Engineer: The surface this binder covers is a patch of beta strands and adjoining loops on ApaG, a bacterial Co2+/Mg2+ efflux protein. The binder is a helical minibinder of 87 residues.

The target sequence is MQAQIKVTALPKYEPLHEVQGAQHVFSYTIIIENLSKETVQLRRRHWFIADGDIDDREVEGEGVIGEQPILEPGESFEYQSWSPMISEYGSMKGYYTFTTMNNETFKVEIPQFLLMPDYLLN

The starting design is MTAEEIAEALVRRAESLGPGDDAEPTEEEMELLREIVKNLPAALLLFSMLRARYHQAVARGAPPEEIAFLKNAAKSLAVLIMEHQGQ

Analyst: Binder helices 3 and 4 lie across a largely hydrophobic stretch of the target, from Trp82 to Ile86, bordered by the target's charged Arg45, Asp55 and Arg57. Every structure and binding outcome here is computed rather than measured.

Engineer: Each step makes a replacement in the best design so far. Relative to the start, is the E83K variant a tighter or a looser binder?

Analyst: Far looser, by prediction. Binder Glu83, in helix 4, hydrogen bonds through its backbone to target Arg45. The lysine variant cannot be placed reliably, so its contacts are unknown. Reversing the charge beside an arginine plausibly causes repulsion. Glutamate stays.

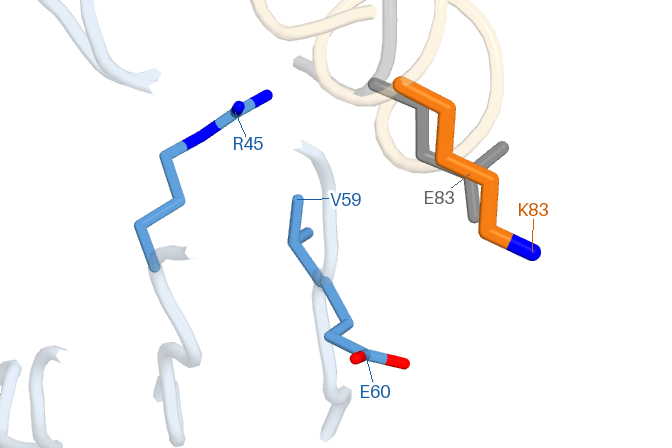
E83K laid onto the earlier design's pose, with the old side chain gray, the new one orange, and target Arg45, Val59 and Glu60 blue. Only one of the repeated predictions is pictured each time, with dashes for its possible hydrogen bonds; the discussion ignores those that don't recur across predictions.

Engineer: Does F47V compromise recognition of the target?

Analyst: Yes, predicted recognition suffers. Binder Phe47, in helix 3, rests against target Pro84, Met85 and Ile86, whereas valine makes no lasting contact. It is probably too short to reach that loop. Contacts also shift elsewhere, with binder Tyr54 leaving target Ile86. Phenylalanine stays.

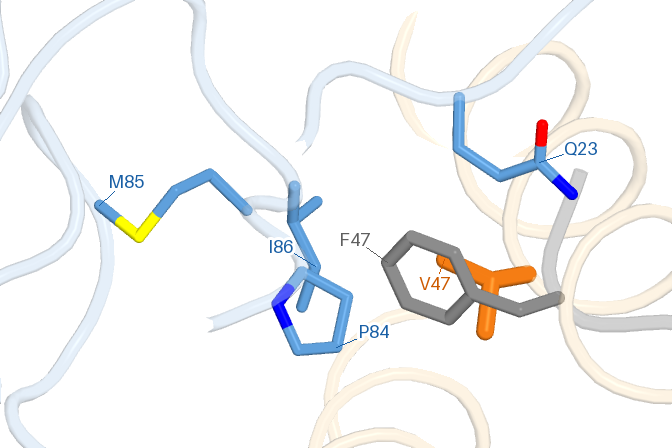
F47V beside target Pro84, Met85 and Ile86.

Engineer: Does binding survive F47W intact?

Analyst: No, it is predicted to weaken. Tryptophan touches the same target residues as phenylalanine, but neighboring binder Ser48 loses its hydrogen bond to the backbone of target Gly21. The larger ring may disturb how the helix sits. The starting design stands.

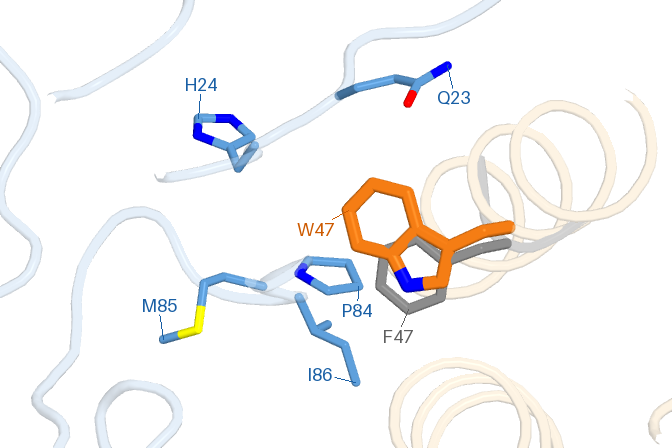
F47W with target Gln23, His24 and Pro84 through Ile86.

Engineer: Tell me if L40G compromises binding.

Analyst: It doesn't; it strengthens predicted binding and is carried forward. Binder Leu40, in helix 3, leans on target Trp82. Glycine gives up that contact, while binder Lys75 gains one with target Arg57. Removing the side chain might let the helices settle differently, but the contacts don't clearly explain the gain.

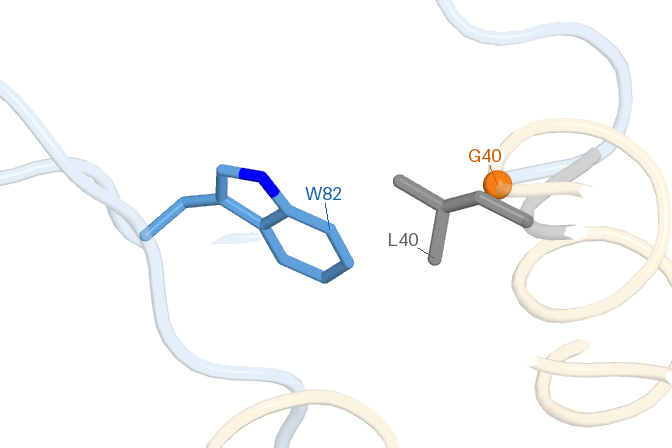
L40G near target Trp82.

Engineer: Tell me plainly whether Y54L helps or harms binding.

Analyst: It harms predicted binding severely. Binder Tyr54, in helix 3, lies against target Ile54 and Ile86, and the leucine variant has no dependable pose. A broad aromatic ring may span these two loops in a way that a shorter, branched chain cannot. Tyrosine stays.

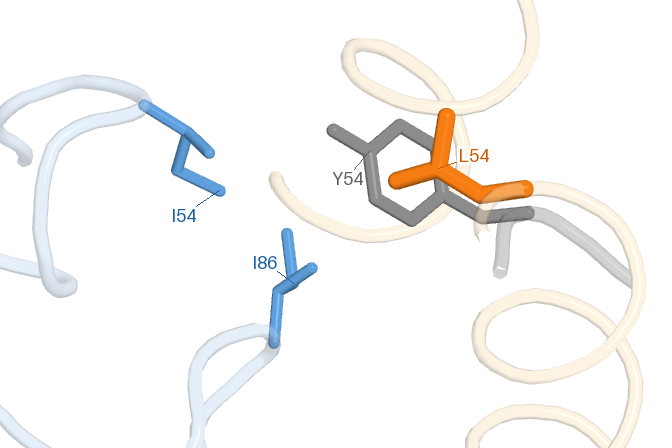
Y54L with target Ile54 and Ile86.

Engineer: Does R51D weaken or strengthen binding?

Analyst: It weakens it greatly in the prediction. Binder Arg51, in helix 3, contacts target His24 and Ile86 and hydrogen bonds to the target backbone at Met85 and Ile86. Aspartate only grazes target Ala22 and Ile86. Short and negatively charged, it cannot donate hydrogen bonds to backbone carbonyls, which likely contributes to the loss. It is dropped.

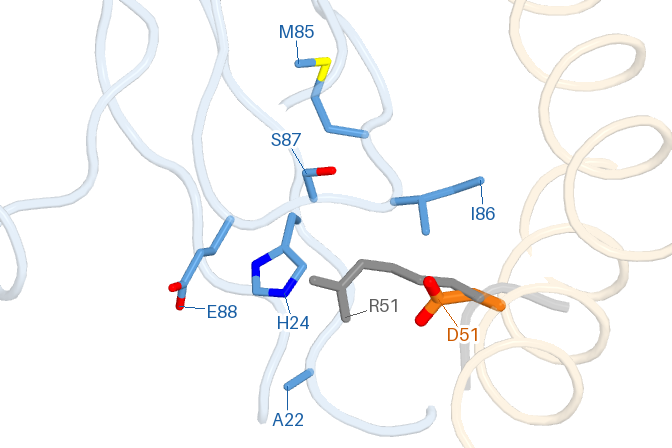
R51D among target Ala22, His24 and Met85 through Glu88.

Engineer: With binder Gly40 now in place, is the F47V variant tighter or looser than the best design so far?

Analyst: Much looser, as modelled. Valine again loses the ring's hold on target Pro84, Met85 and Ile86. Binder Lys71 also trades its hydrogen bond to target Ile54 for a salt bridge with target Asp55, which apparently cannot offset the missing packing. Phenylalanine remains.

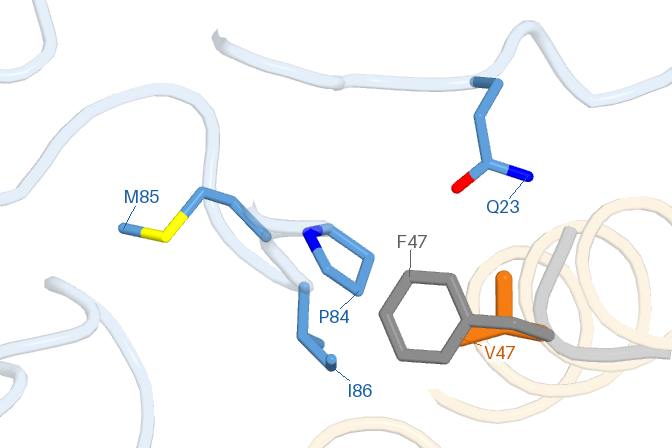
F47V with target Gln23 and Pro84 through Ile86.

Engineer: Does K71H compromise recognition?

Analyst: Yes, predicted recognition is badly compromised. Binder Lys71, in helix 4, lies along target Ile54 and hydrogen bonds to its backbone. Histidine touches target Asp55 and Ile86 instead, and binder Tyr54 also loses target Ile54. Lysine's reach and flexibility seem to help secure that loop, and it stays.

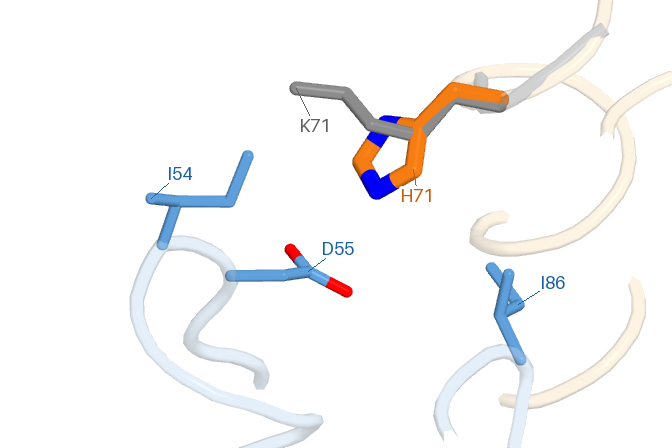
K71H beside target Ile54, Asp55 and Ile86.

Engineer: Does binding survive R51K intact?

Analyst: Yes, and it is predicted to improve. Lysine keeps the positive charge, the bond to target Met85's backbone and the packing against target Ile86, while giving up the bond to Ile86 and the contact with target His24. The binder's tail also rearranges: its Gly86 and Gln87 gain hydrogen bonds as its Glu83 and Gln85 lose some. The slimmer side chain may fit more easily, though the source of the gain is unclear. L40G/R51K becomes the best design so far.

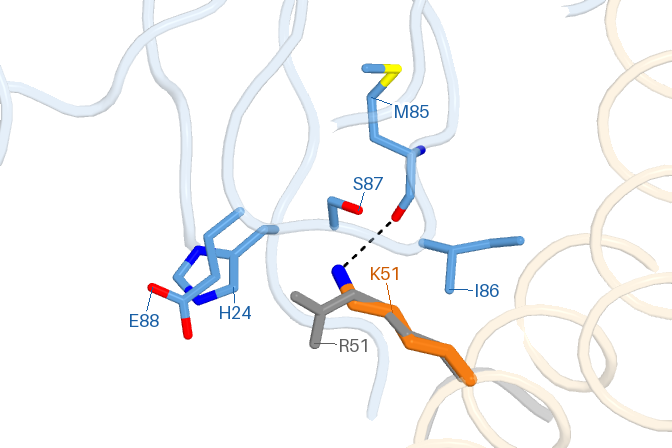
R51K with target His24 and Met85 through Glu88.

Engineer: Tell me if F47W compromises binding on that background.

Analyst: Yes, predicted binding falls sharply. Tryptophan keeps phenylalanine's contacts with target Pro84 and Met85 but here loses Ile86. Since both valine and tryptophan fare worse, the site appears to suit a ring of phenylalanine's size, and that is retained.

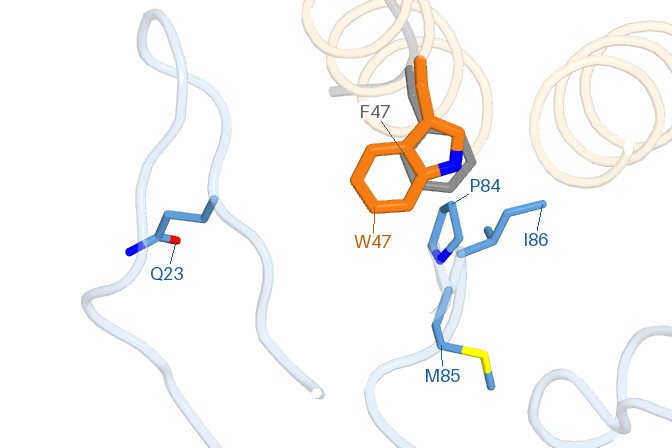
F47W beside target Pro84, Met85 and Ile86.

Engineer: Does S48F help or harm?

Analyst: Neither, really; predicted binding is about the same. Binder Ser48, in helix 3, touches target Ala22, while phenylalanine reaches target Leu16, Gln23 and His24. The cost of accommodating a rigid ring may cancel the benefit of broader packing. The replacement is not kept.

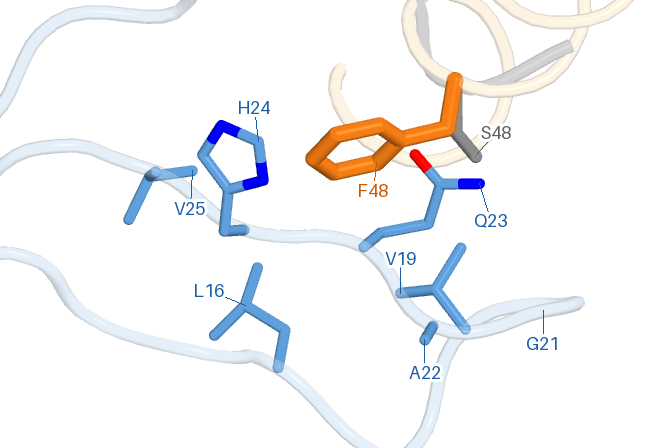
S48F among target Leu16, Ala22, Gln23 and His24.

Engineer: Does Y54M weaken or strengthen binding?

Analyst: It weakens computed binding by a wide margin. Where tyrosine spans target Ile54 and Ile86, methionine merely brushes Ile86. Binder His55 and Lys71 also lose their hydrogen bonds to the target backbone. Together with the leucine result, this suggests that hydrophobicity alone cannot substitute for tyrosine's shape. Tyrosine remains.

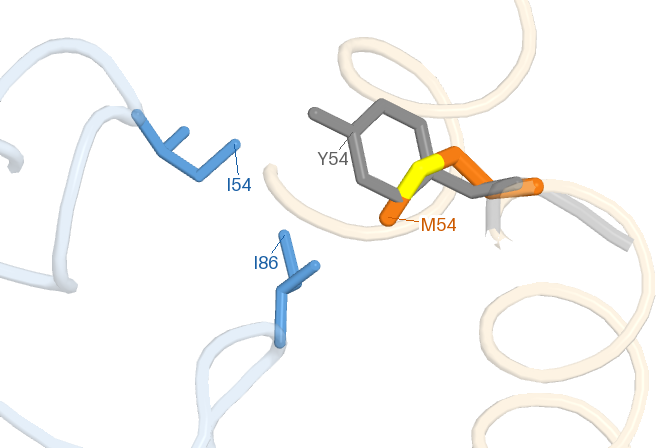
Y54M near target Ile54 and Ile86.

Engineer: Is the S48L variant tighter or looser than the best design so far?

Analyst: Tighter, by prediction. In place of serine's contact with target Ala22, leucine nestles against target Leu16 and Gln23, and its backbone hydrogen bonds to Gln23. Elsewhere, binder Lys75 shifts onto target Ile54 and Ile86, and binder Glu83 regains its bond to target Arg45. Leucine may fill this edge more comfortably than phenylalanine. L40G/S48L/R51K is carried forward.

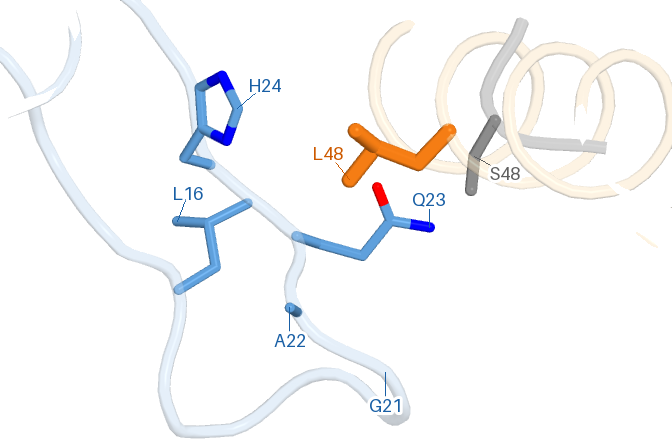
S48L with target Leu16, Ala22 and Gln23.

Engineer: Does A74E compromise recognition of the target?

Analyst: Yes, severely, according to the prediction. Binder Ala74, in helix 4, sets its methyl group against target Ile86. No trustworthy pose emerges with glutamate. It probably forces bulk and charge into a close hydrophobic contact, where a carboxylate would have to shed its water. Alanine stays.

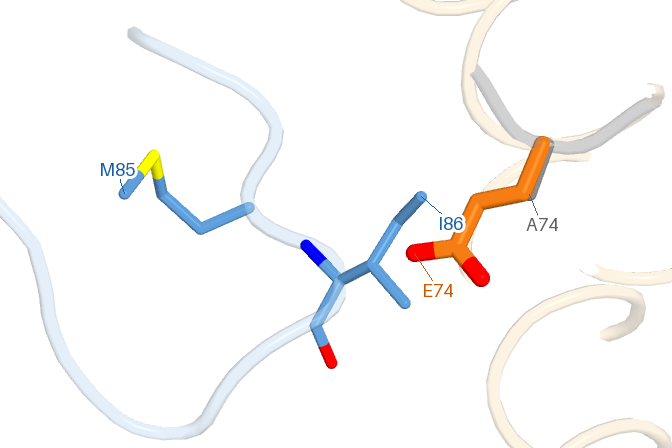
A74E laid onto the earlier design's pose, beside target Met85 and Ile86.

Engineer: Does binding come through L44F intact?

Analyst: No, it is expected to weaken. Binder Leu44, in helix 3, sits against target Trp82. Phenylalanine keeps that contact and adds target Leu16 and Val25, but binder Lys75 leaves target Ile54 and Ile86, and binder Met82 leaves target Ser83. The extra bulk seems to gain local packing at the expense of helix 4. Leucine stays.

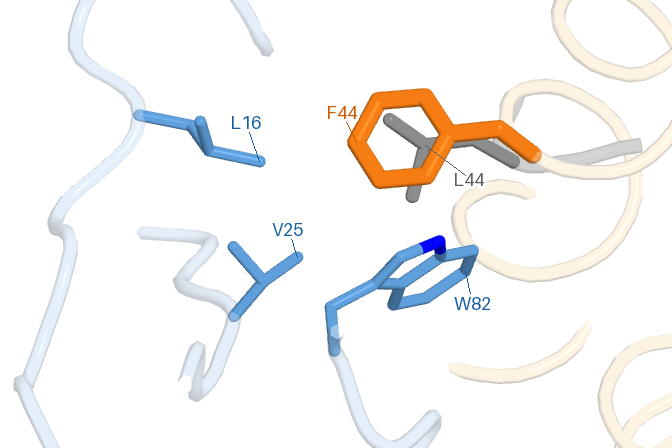
L44F among target Leu16, Val25 and Trp82.

Engineer: Tell me if H55E compromises binding.

Analyst: Yes, modelled binding is compromised. Binder His55, in helix 3, hydrogen bonds to the backbone of target Ile86, a residue that glutamate hardly reaches. Binder Leu48 also loses its bond to target Gln23. Histidine can donate a hydrogen bond and charged glutamate cannot, which may explain the difference. Histidine is retained.

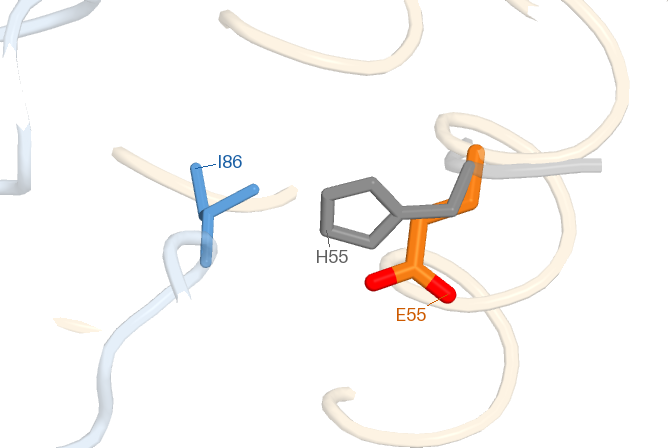
H55E next to target Ile86.

Engineer: Tell me plainly whether K51Y helps or harms.

Analyst: It harms predicted binding greatly. Binder Lys51 bonds to target Met85's backbone and lies against target Ile86; the tyrosine variant cannot be positioned with confidence. Arginine and lysine are both accommodated, unlike aspartate and tyrosine, so the site probably prefers a long, flexible, positive side chain. Lysine stays.

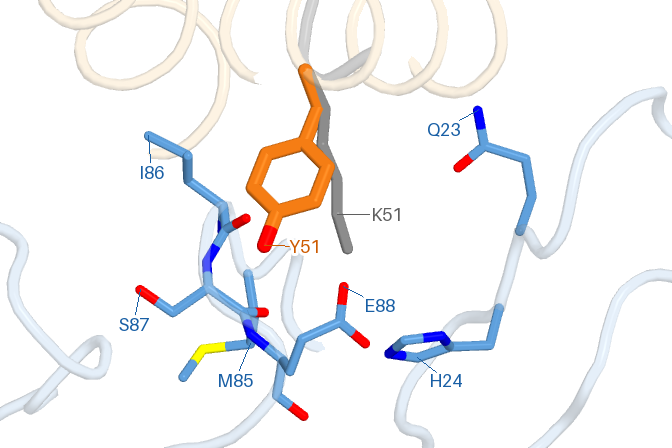
K51Y laid onto the earlier design's pose, with target His24 and Met85 through Glu88.

Engineer: Does L48A weaken or strengthen binding?

Analyst: It weakens it, as computed. Alanine loses leucine's contacts with target Leu16 and Gln23 and finds no stable partner. Several gains that accompany leucine also vanish, including binder Lys75's packing against target Ile54 and Ile86. A methyl group is likely too small to fill this edge, and leucine remains.

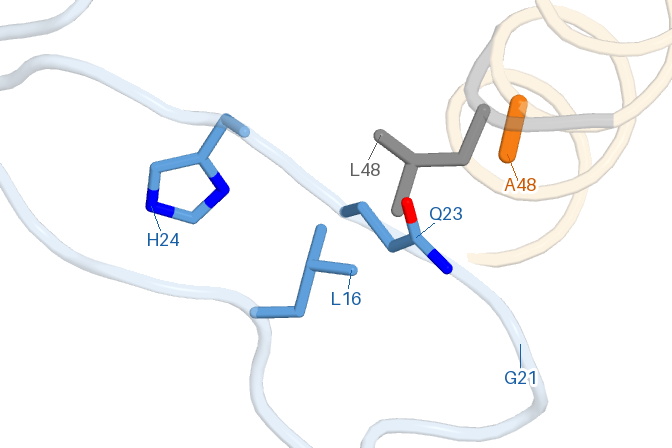
L48A with target Leu16, Gly21, Gln23 and His24.

Engineer: Is the Q87K variant a tighter or a looser binder?

Analyst: Looser, in the prediction. Gln87, at the binder's C-terminus, only skims target Ile65 and Gly66. Lysine lies against target Trp82 and bonds through its backbone to target Arg45. However, binder Gln85 loses the hydrogen bonds it makes in this background to target Ile65, Ser81 and Trp82. The new contacts seem to displace a more useful network, and glutamine stays.

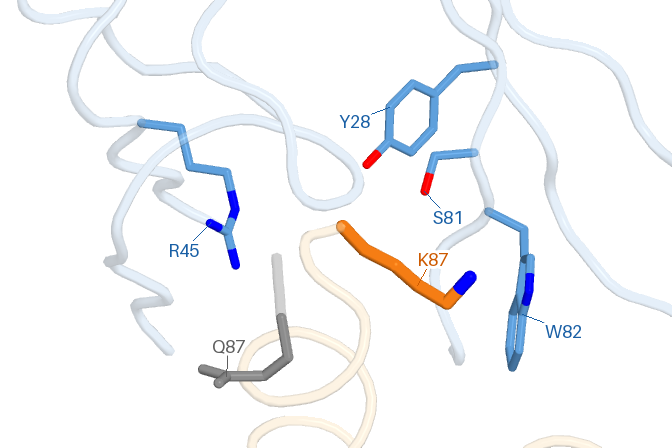
Q87K with the old binder laid onto the new pose, near target Tyr28, Arg45, Ser81 and Trp82.

Engineer: Which design is best overall?

Analyst: L40G/S48L/R51K, which has a confidently modelled interface and is predicted to bind far better than the start.

Its sequence is MTAEEIAEALVRRAESLGPGDDAEPTEEEMELLREIVKNGPAALLLFLMLKARYHQAVARGAPPEEIAFLKNAAKSLAVLIMEHQGQ

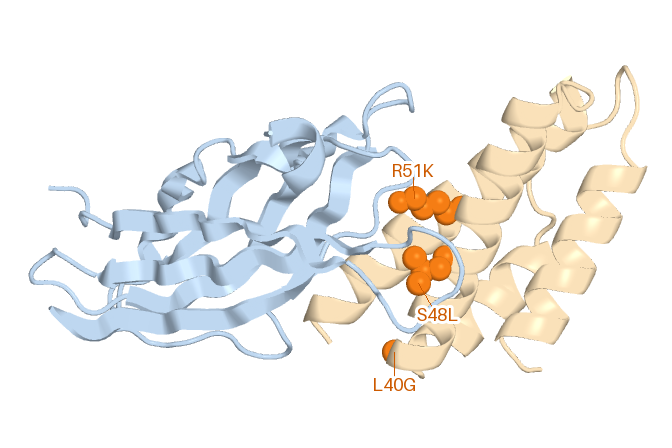
The whole final complex, with the target pale blue, the binder pale orange and the replacements L40G/S48L/R51K as orange spheres.

Engineer: What does this target want from a binder?

Analyst: The predictions favor a close fit around the target's Pro84 to Ile86 loop and its Ile54. On the binder, that means phenylalanine at 47, tyrosine at 54, a small alanine at 74, and hydrogen bond donors facing the target backbone, with lysine preferred at 51 and histidine at 55. They also favor leucines at binder positions 44 and 48, glycine over leucine at 40, lysine at 71 and glutamate at 83. Binder Met82 and Gln85 make extensive contacts too, though no replacement tests them directly.

The predictions disfavor acidic side chains at binder positions 51, 55 and 74, lysine at 83 or 87, aliphatic substitutes for the rings at 47 and 54, and added aromatic bulk at 44, 47 or 51. A side chain that touches more of the target can still lower predicted binding, so the favored choice is one that fits its own site while leaving both helices well seated.